Researcher: How does a small protein grip the edge of a β-sheet, where backbone groups need hydrogen-bond partners and the nearby side chains mix aromatic, polar and charged chemistry? That is the problem on this Rhizobiaceae Cu-Zn superoxide dismutase.

Target: MMRTMIAIACAAGMAGAASAQQSSQTATAEFVGKDGTDIGRATLTAGGKGVLIEMEISGLPKDTWVAFHAHEMGRCDPKDGFESAGKHFAGEDENAEHGFLASNGPHAGDMPNQYVGADGTLRAQVFNSFVSLDDRATALRGRALVIHVHSDDNRSQPSGDAGDRLACAVVK

Starting minibinder: QSERYRKLFEKLAEPIEENGLEVIQSQILENEDHVIFQFAALKGGKIDLFKFILKGGKLEFFR

This is the structural model for those sequences.
Amino acid sequence: MMRTMIAIACAAGMAGAASAQQSSQTATAEFVGKDGTDIGRATLTAGGKGVLIEMEISGLPKDTWVAFHAHEMGRCDPKDGFESAGKHFAGEDENAEHGFLASNGPHAGDMPNQYVGADGTLRAQVFNSFVSLDDRATALRGRALVIHVHSDDNRSQPSGDAGDRLACAVVK
Amino acid sequence: QSERYRKLFEKLAEPIEENGLEVIQSQILENEDHVIFQFAALKGGKIDLFKFILKGGKLEFFR
């Protein structure tokens, strides 16, 4: 499973980066920070099962781990601290609890913590097998990606004790 | 571009899967002086997290 998904995602990512007709196979998300300025971007590529998210985001707290989640609403209003993005995206199981370590989780939009380097830049490739770009209950398109100020403890409800939202991007 | 990290990533995932765990999420985090590989893997309804850090040509495992 993992080798097949990784190989498919890597090949699709490499091929999809070159194609404009890949709108159903790819999506983009432009991150805004708390002051509303553009601070980064993600490119999302559909795999055979799952989505590859490639991102680079600057202006984040240096040398620390931060939480990364998909949220239900595709709105990123910095004036309300990105509350406009709504709650964490649960996916098909609306009753799922937050976190990889919860007995009844995770949400489809739960993803491992990200590391911000010494220059304040997060640079990552993330593959999530629980989501799709456009398959109804698991679709990421039209939703938001959010970076939080603290790391996710992978268990606390409802959001892993991740704290305030630092950056938000609508998946288009 | 990331062929080296892809091959190492696959080698790190292989023993996880051979021990009966299904990798459900994975990531590569690239930093100035190190690279982090992270896996979320499922077995029997329980998810384990695996982290490997490559720095200075040395690979270190964290639970």

Modeller: The binder's first strand pairs with the target strand running from R123 to S129, while its other strands cover target W65, F100 and Y115. All structures here are computed, and so is every verdict on whether a swap helps binding; nothing is measured. Each trial is compared with the working design, the best so far.

Researcher: Take L29I+N31T. Binder L29, on the first strand, touches target W65, Q114, Y115 and A124, and N31 in the next loop touches Y115.

Modeller: The pair ranks better and becomes the working design. I29 keeps only Q114 and Y115, while T31 adds target G117. Isoleucine's β-branching may suit the strand, though either swap could be responsible.

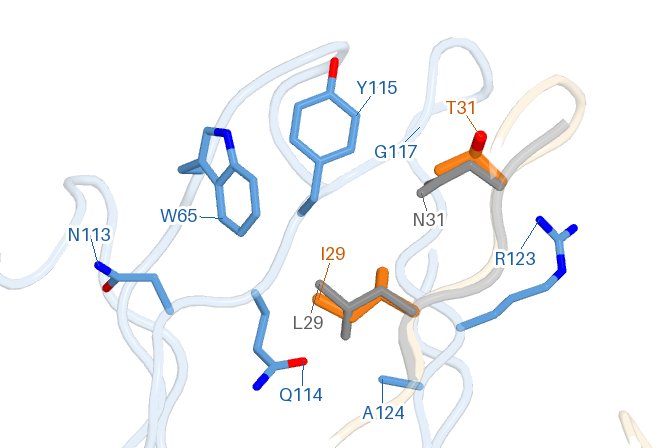
L29I+N31T near target Y115 and G117, with old side chains gray, new ones orange and target residues blue. In every panel, a dashed line is a polar contact in that particular model; only those that persist from model to model count as bonds in the text.

Researcher: What about E14D+I24E+Q27E? Binder E14, in the helix, touches target R3. On the first strand, I24 pairs with target S129 and rests against F130, and Q27 lies on P112 and V126, hydrogen-bonding to N113 and Q114.

Modeller: The calculation strongly disfavors it and finds no reliable binding arrangement. Placing carboxylates against those nonpolar groups probably costs too much lost hydration.

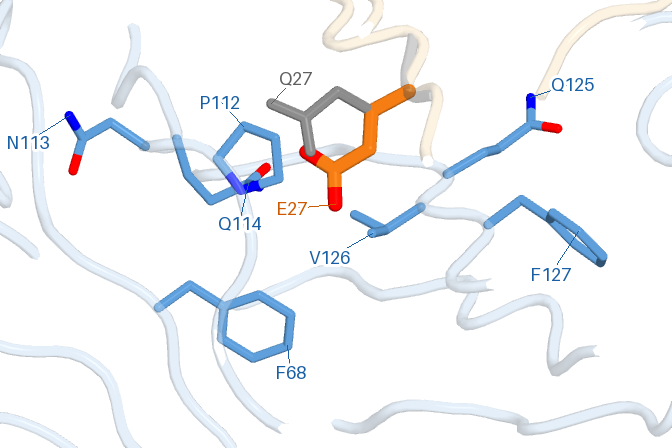
Q27E near target P112, Q114 and V126, overlaid on the earlier design's pose.

Researcher: And E14L+I29L? Binder E14 touches target R3, and I29 touches Q114 and Y115.

Modeller: It ranks worse. L14 has no lasting contact. L29 regains target W65 and A124 but loses Y115, as does binder H34. That hints that covering Y115 matters, although the helix changes too.

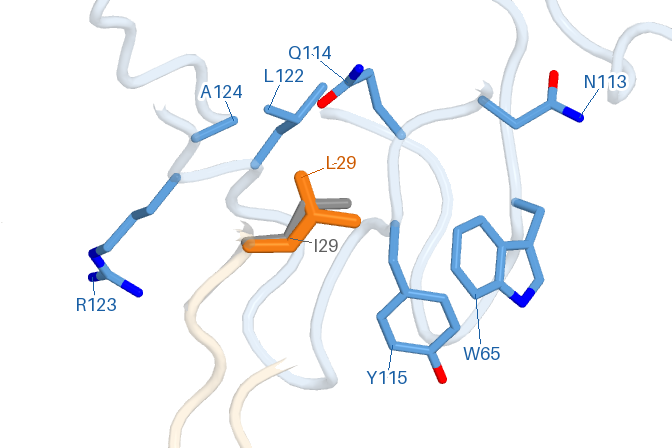
I29L among target W65, Q114, Y115 and A124.

Researcher: In E14Y+E17R+E30P, binder E14 touches target R3, E17 forms a salt bridge to it and touches M2, and E30 pairs its backbone with R123.

Modeller: This is predicted to be severely deleterious. Neither new helix residue holds the target, P30 only grazes R123, and binder I29 leaves Y115. Proline has no amide hydrogen for strand pairing, and arginine could repel target R3.

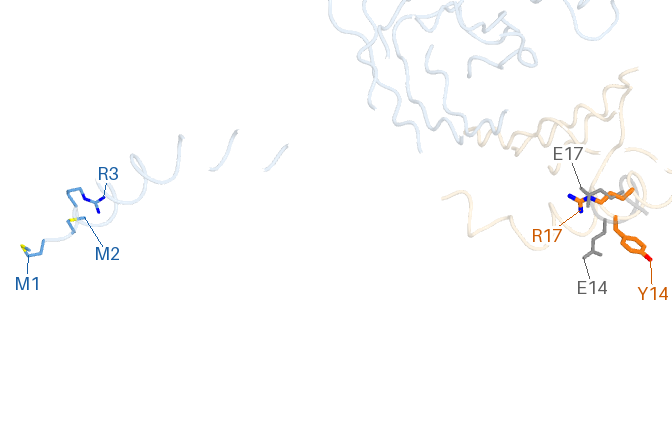
E17R+E14Y beside target M1, M2 and R3.

Researcher: How does E17K+Q27P+Q38F+I47T fare? Binder E17 bridges to target R3, and Q27 bonds to N113 and Q114. Q38, on the second strand, touches W65 and bonds to the N113 backbone; I47, on the third, touches F100 and P106.

Modeller: Far worse, with no dependable placement. Proline may distort the pairing strand and phenylalanine cannot supply glutamine's hydrogen bond, but the four effects are inseparable.

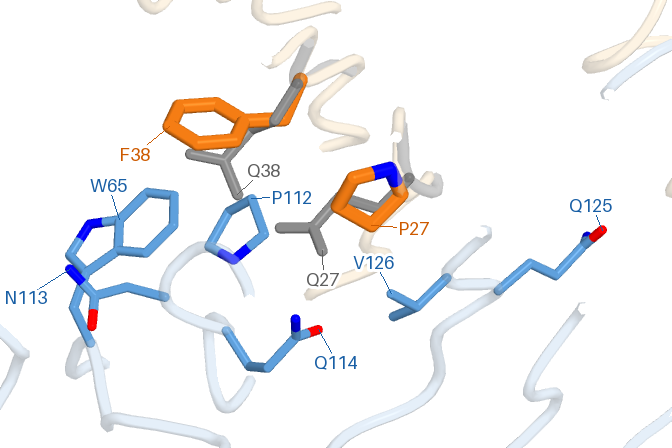
Q27P+Q38F near target W65, P112 and N113, superposed on the earlier pose.

Researcher: Consider E17S+I29D, replacing the binder's partner for target M2 and R3 and its isoleucine against Q114 and Y115.

Modeller: The calculation disfavors it. S17 makes no steady contact. D29 still touches Q114 and now hydrogen-bonds to the Y115 backbone, which apparently cannot repay the lost packing and salt bridge.

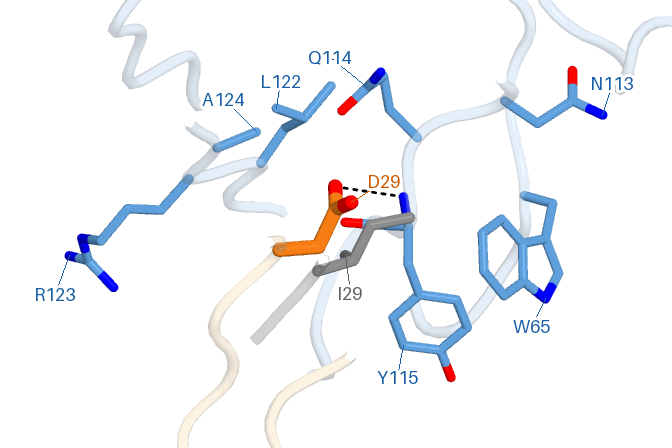
I29D beside target Q114 and Y115.

Researcher: E17L+E30D also changes binder E17, at target M2 and R3, along with E30, the backbone partner of R123.

Modeller: It is predicted to be deleterious. D30 keeps the pairing, while L17 has no stable contact. The missing salt bridge could explain this, as could aspartate's low preference for strands.

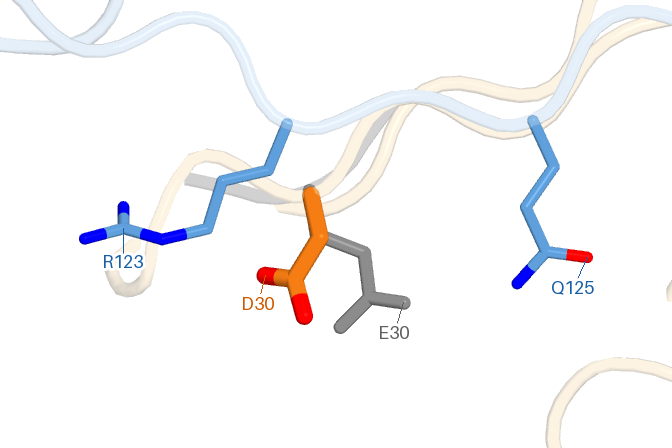
E30D near target R123 and Q125.

Researcher: What happens with I28D+E30N+Q38M? Binder I28 and E30 pair with target Q125 and R123, and Q38 contacts W65 and the N113 backbone.

Modeller: It ranks much worse, although both pairings survive and D28 also leans on Q125. M38 touches W65 and P112 but loses the N113 bond, and the binder's loop loses contacts with G117 and Y115. Two poor strand formers may compound those losses.

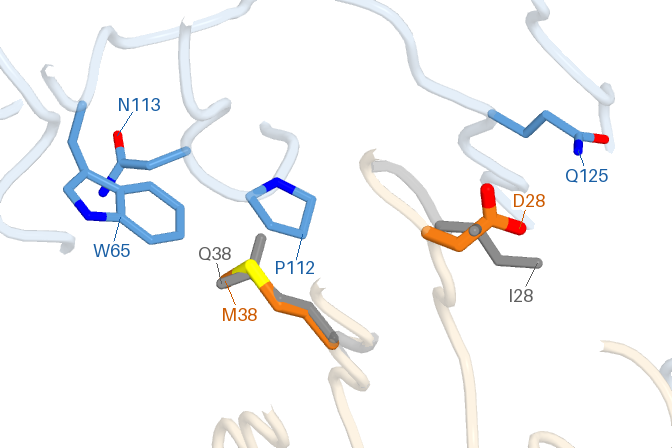
I28D+Q38M with target W65, P112, N113 and Q125.

Researcher: Take E17D+E22Q+S26T+H34Y. Binder E17 bridges to target R3, E22 has no steady partner, S26 pairs with F127, and loop residue H34 touches Y115.

Modeller: The set is heavily disfavored. Q22 stays free, T26 keeps its pairing, and Y34 even adds a hydrogen bond to Y115. D17 loses M2 and R3, perhaps because it is too short, but the contacts hardly explain so large a drop.

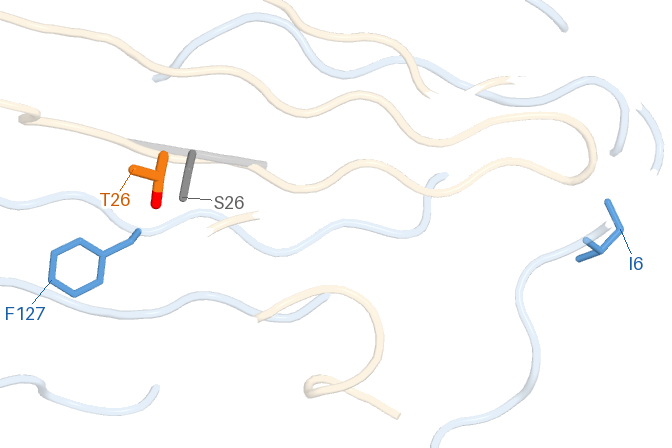
S26T beside target I6 and F127.

Researcher: And E10A+E22F+I28V+I29E? Binder E10 and E22 have no regular contacts, I28 pairs with target Q125, and I29 rests on Q114 and Y115.

Modeller: The ranking is far worse, and the complex cannot be placed with confidence. A charge against the Y115 ring is one suspect, consistent with the aspartate trial at binder position 29.

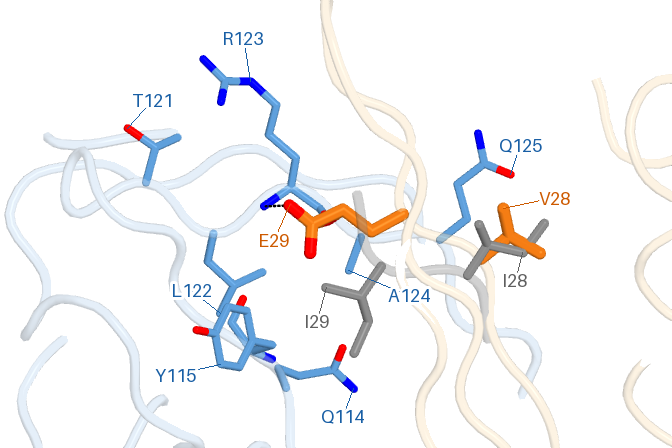
I29E+I28V near target Q114, Y115 and Q125.

Researcher: In I28V+I36Y+Q38R, binder I28 pairs with target Q125, second-strand I36 touches W65 and Y115, and Q38 contacts W65 and N113.

Modeller: The prediction is sharply deleterious. All three replacements keep those contacts and binder I29 gains W65, yet T31 leaves target G117 and H34 leaves Y115. The bulkier tyrosine and arginine may push that loop away.

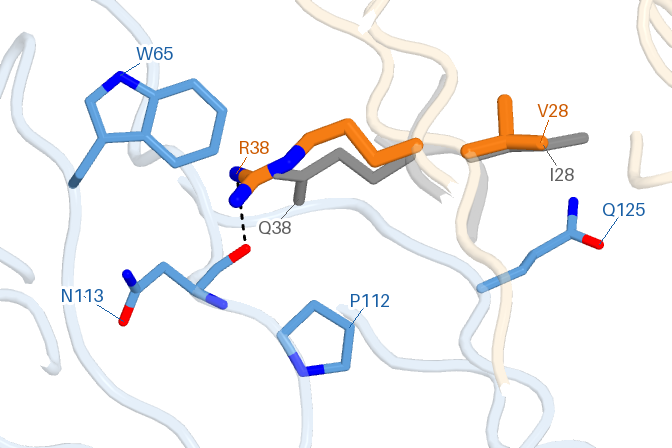
I28V+Q38R with target W65, N113 and Q125.

Researcher: What of Q25I+I29A+I47L? Binder Q25, on the first strand, touches target F100, M111, P112 and N128, bonding to N128 and the D110 backbone. I29 touches Q114 and Y115, and I47 touches F100 and P106.

Modeller: It is predicted to be roughly neutral, so the working design stays. I25 gives up M111 and both hydrogen bonds, A29 touches only A124, and L47 keeps its partners. Nonpolar replacements seem tolerable here even with contacts lost, unless gains and losses are cancelling.

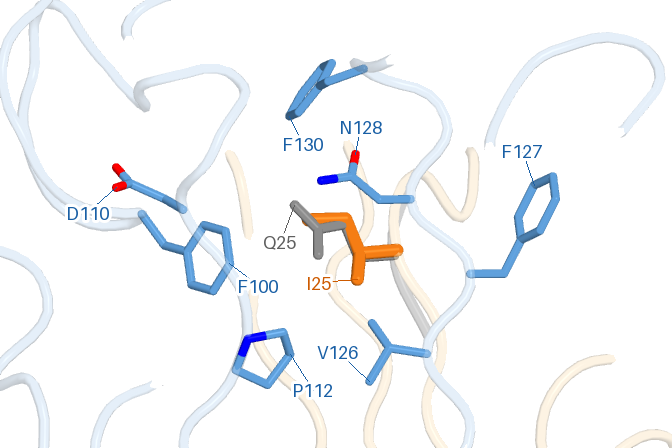
Q25I among target F100, D110, P112 and N128.

Researcher: Now E3R+I24L+E32N. Binder E3 has no steady contact, I24 meets target S129 and F130, and loop residue E32 sits near target D119, another negative charge.

Modeller: The calculation strongly favors this, and all three swaps enter the working design. The new arginine has no steady partner, L24 keeps the same contacts, and N32 just brushes D119. Binder Q27 loses its N113 bond. Relief of charge repulsion is a plausible reason for the gain, though no swap is isolated.

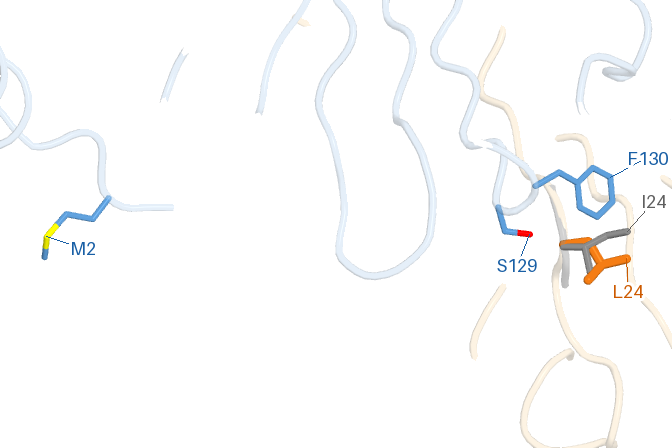
I24L beside target M2, S129 and F130.

Researcher: How about Q25D+Q38N? Binder Q25 now touches target F100, M111, P112, N128 and F130 and bonds to the D110 backbone. Q38 contacts W65 and the N113 backbone.

Modeller: It ranks far worse and yields no trustworthy pose. Since isoleucine is tolerated at 25, charge in those nonpolar surroundings is a likelier problem than losing glutamine. Asparagine may also fall short of N113.

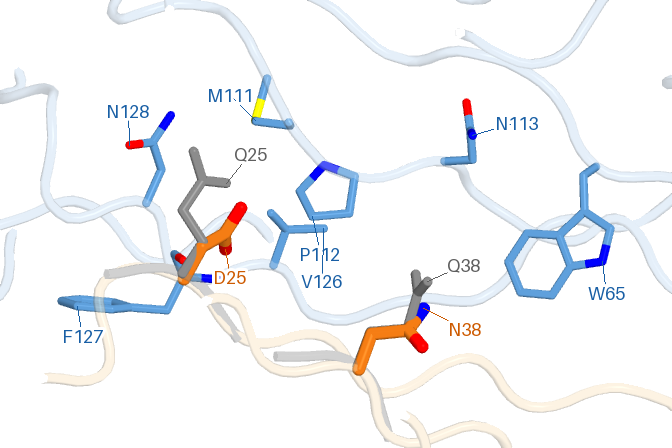
Q25D+Q38N near target W65, M111, N113 and N128, laid over the earlier pose.

Researcher: And Q27F+I29F? Binder Q27 lies on target P112 and V126 and bonds to Q114, while I29 touches Q114 and Y115.

Modeller: Strongly disfavored, with the binding geometry left uncertain. Two rings on the same face of the strand may need more room than the target leaves.

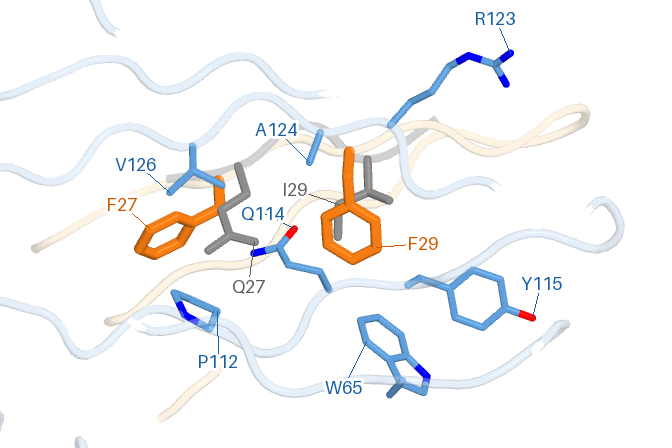
I29F+Q27F near target W65, P112, Y115 and V126.

Researcher: Q27Y+I36S changes that same binder glutamine, along with the isoleucine covering target W65 and Y115.

Modeller: This too is predicted to be highly deleterious, with no convincing complex. Tyrosine may crowd position 27, while serine would leave the target's two rings poorly covered.

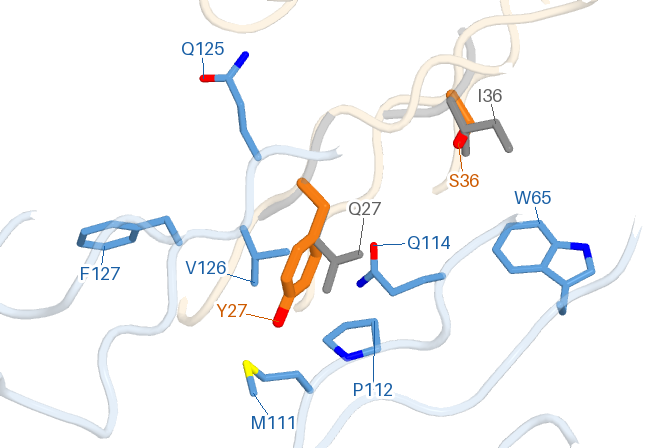
Q27Y+I36S near target W65, P112 and V126, set onto the earlier pose.

Researcher: Consider Q1M+R6Q. Binder Q1 has no steady contact, and helix residue R6 forms a salt bridge with target E54 and a hydrogen bond with Q125.

Modeller: The ranking is essentially unchanged, and neither swap is kept. The new methionine lies on target R123, A124 and Q125, while Q6 scarcely reaches Q125. Added packing may offset the lost bridge, or neither may matter much.

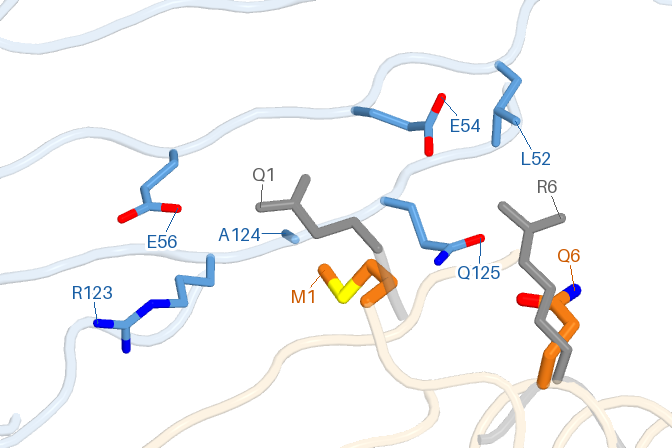
Q1M+R6Q with target E54, R123, A124 and Q125.

Researcher: What about S2K+E30K+L49Y? Binder S2 grazes target Q125, E30 pairs with R123, and third-strand L49 touches F100.

Modeller: It ranks much worse, and no pose is reliable. Lysine at 30 could repel R123, and tyrosine could crowd F100.

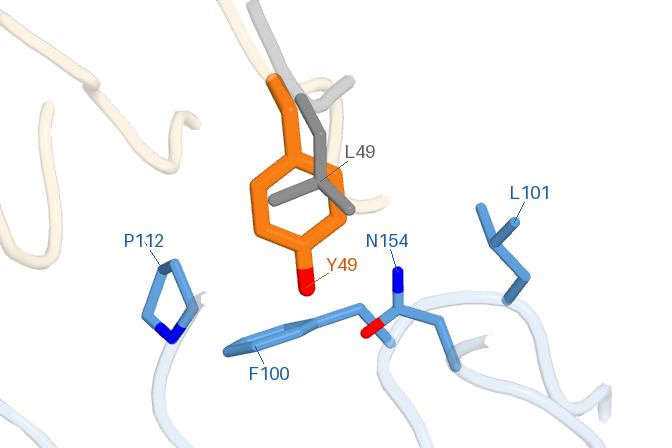
L49Y near target F100 and L101, overlaid on the earlier pose.

Researcher: Take E14Q+L21Y+Q27A+A40V. Binder E14 and loop residue L21 have no steady contacts in this design. Q27 contacts target P112, Q114 and V126, and second-strand A40 touches F100.

Modeller: The combination is predicted to be beneficial and becomes the working design. Q14 and Y21 make no steady contacts, A27 touches only V126, and V40 reaches P112 as well as F100. Binder I29 gains W65, while Q25 leaves P112. Trimming one side chain and enlarging another may improve the fit, though the credit cannot be divided.

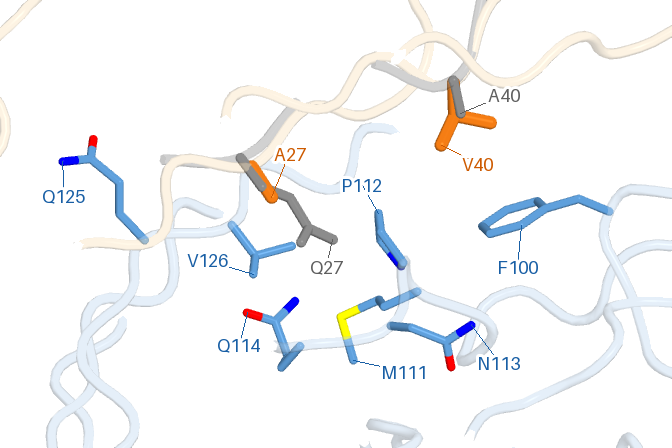
Q27A+A40V among target F100, P112, Q114 and V126.

Researcher: Which design is best overall?

Modeller: That one, which ranks far better than the start and has a confidently predicted interface. It carries E3R+E14Q+L21Y+I24L+Q27A+L29I+N31T+E32N+A40V.

Final sequence: QSRRYRKLFEKLAQPIEENGYEVLQSAIIETNDHVIFQFVALKGGKIDLFKFILKGGKLEFFR

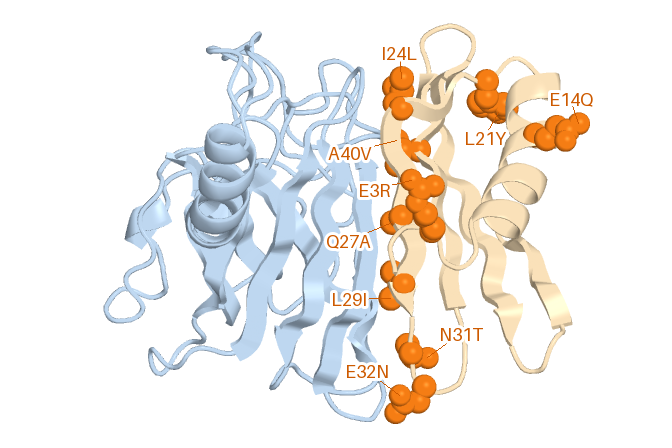
The final complex, with the target pale blue, the binder pale orange and side chains changed from the start as orange spheres.

Researcher: So what does this target want from a binder?

Modeller: The predictions favor an unbroken edge strand, with binder positions 24, 26, 28 and 30 pairing to target S129, F127, Q125 and R123. Around it they favor modest nonpolar side chains: leucine at 24 against F130, alanine at 27 over V126, isoleucines at 29 and 36 against W65 and Y115, and V40, I47 and L49 around F100. Binder T31 and H34 complete the cover on Y115.

Position 25 accepts glutamine or isoleucine. Glutamine looks safest at 38, where it bonds to the target N113 backbone, and an uncharged residue seems preferable at 32, near target D119. Every trial replacing binder E17 or E30 ranks worse, although E17 is not among the final interface contacts.

The calculations argue against proline in the pairing strand, acidic residues at 24, 25 or 27 through 29, and aromatic bulk at 27. Because the swaps always come in groups, each of these preferences remains an inference.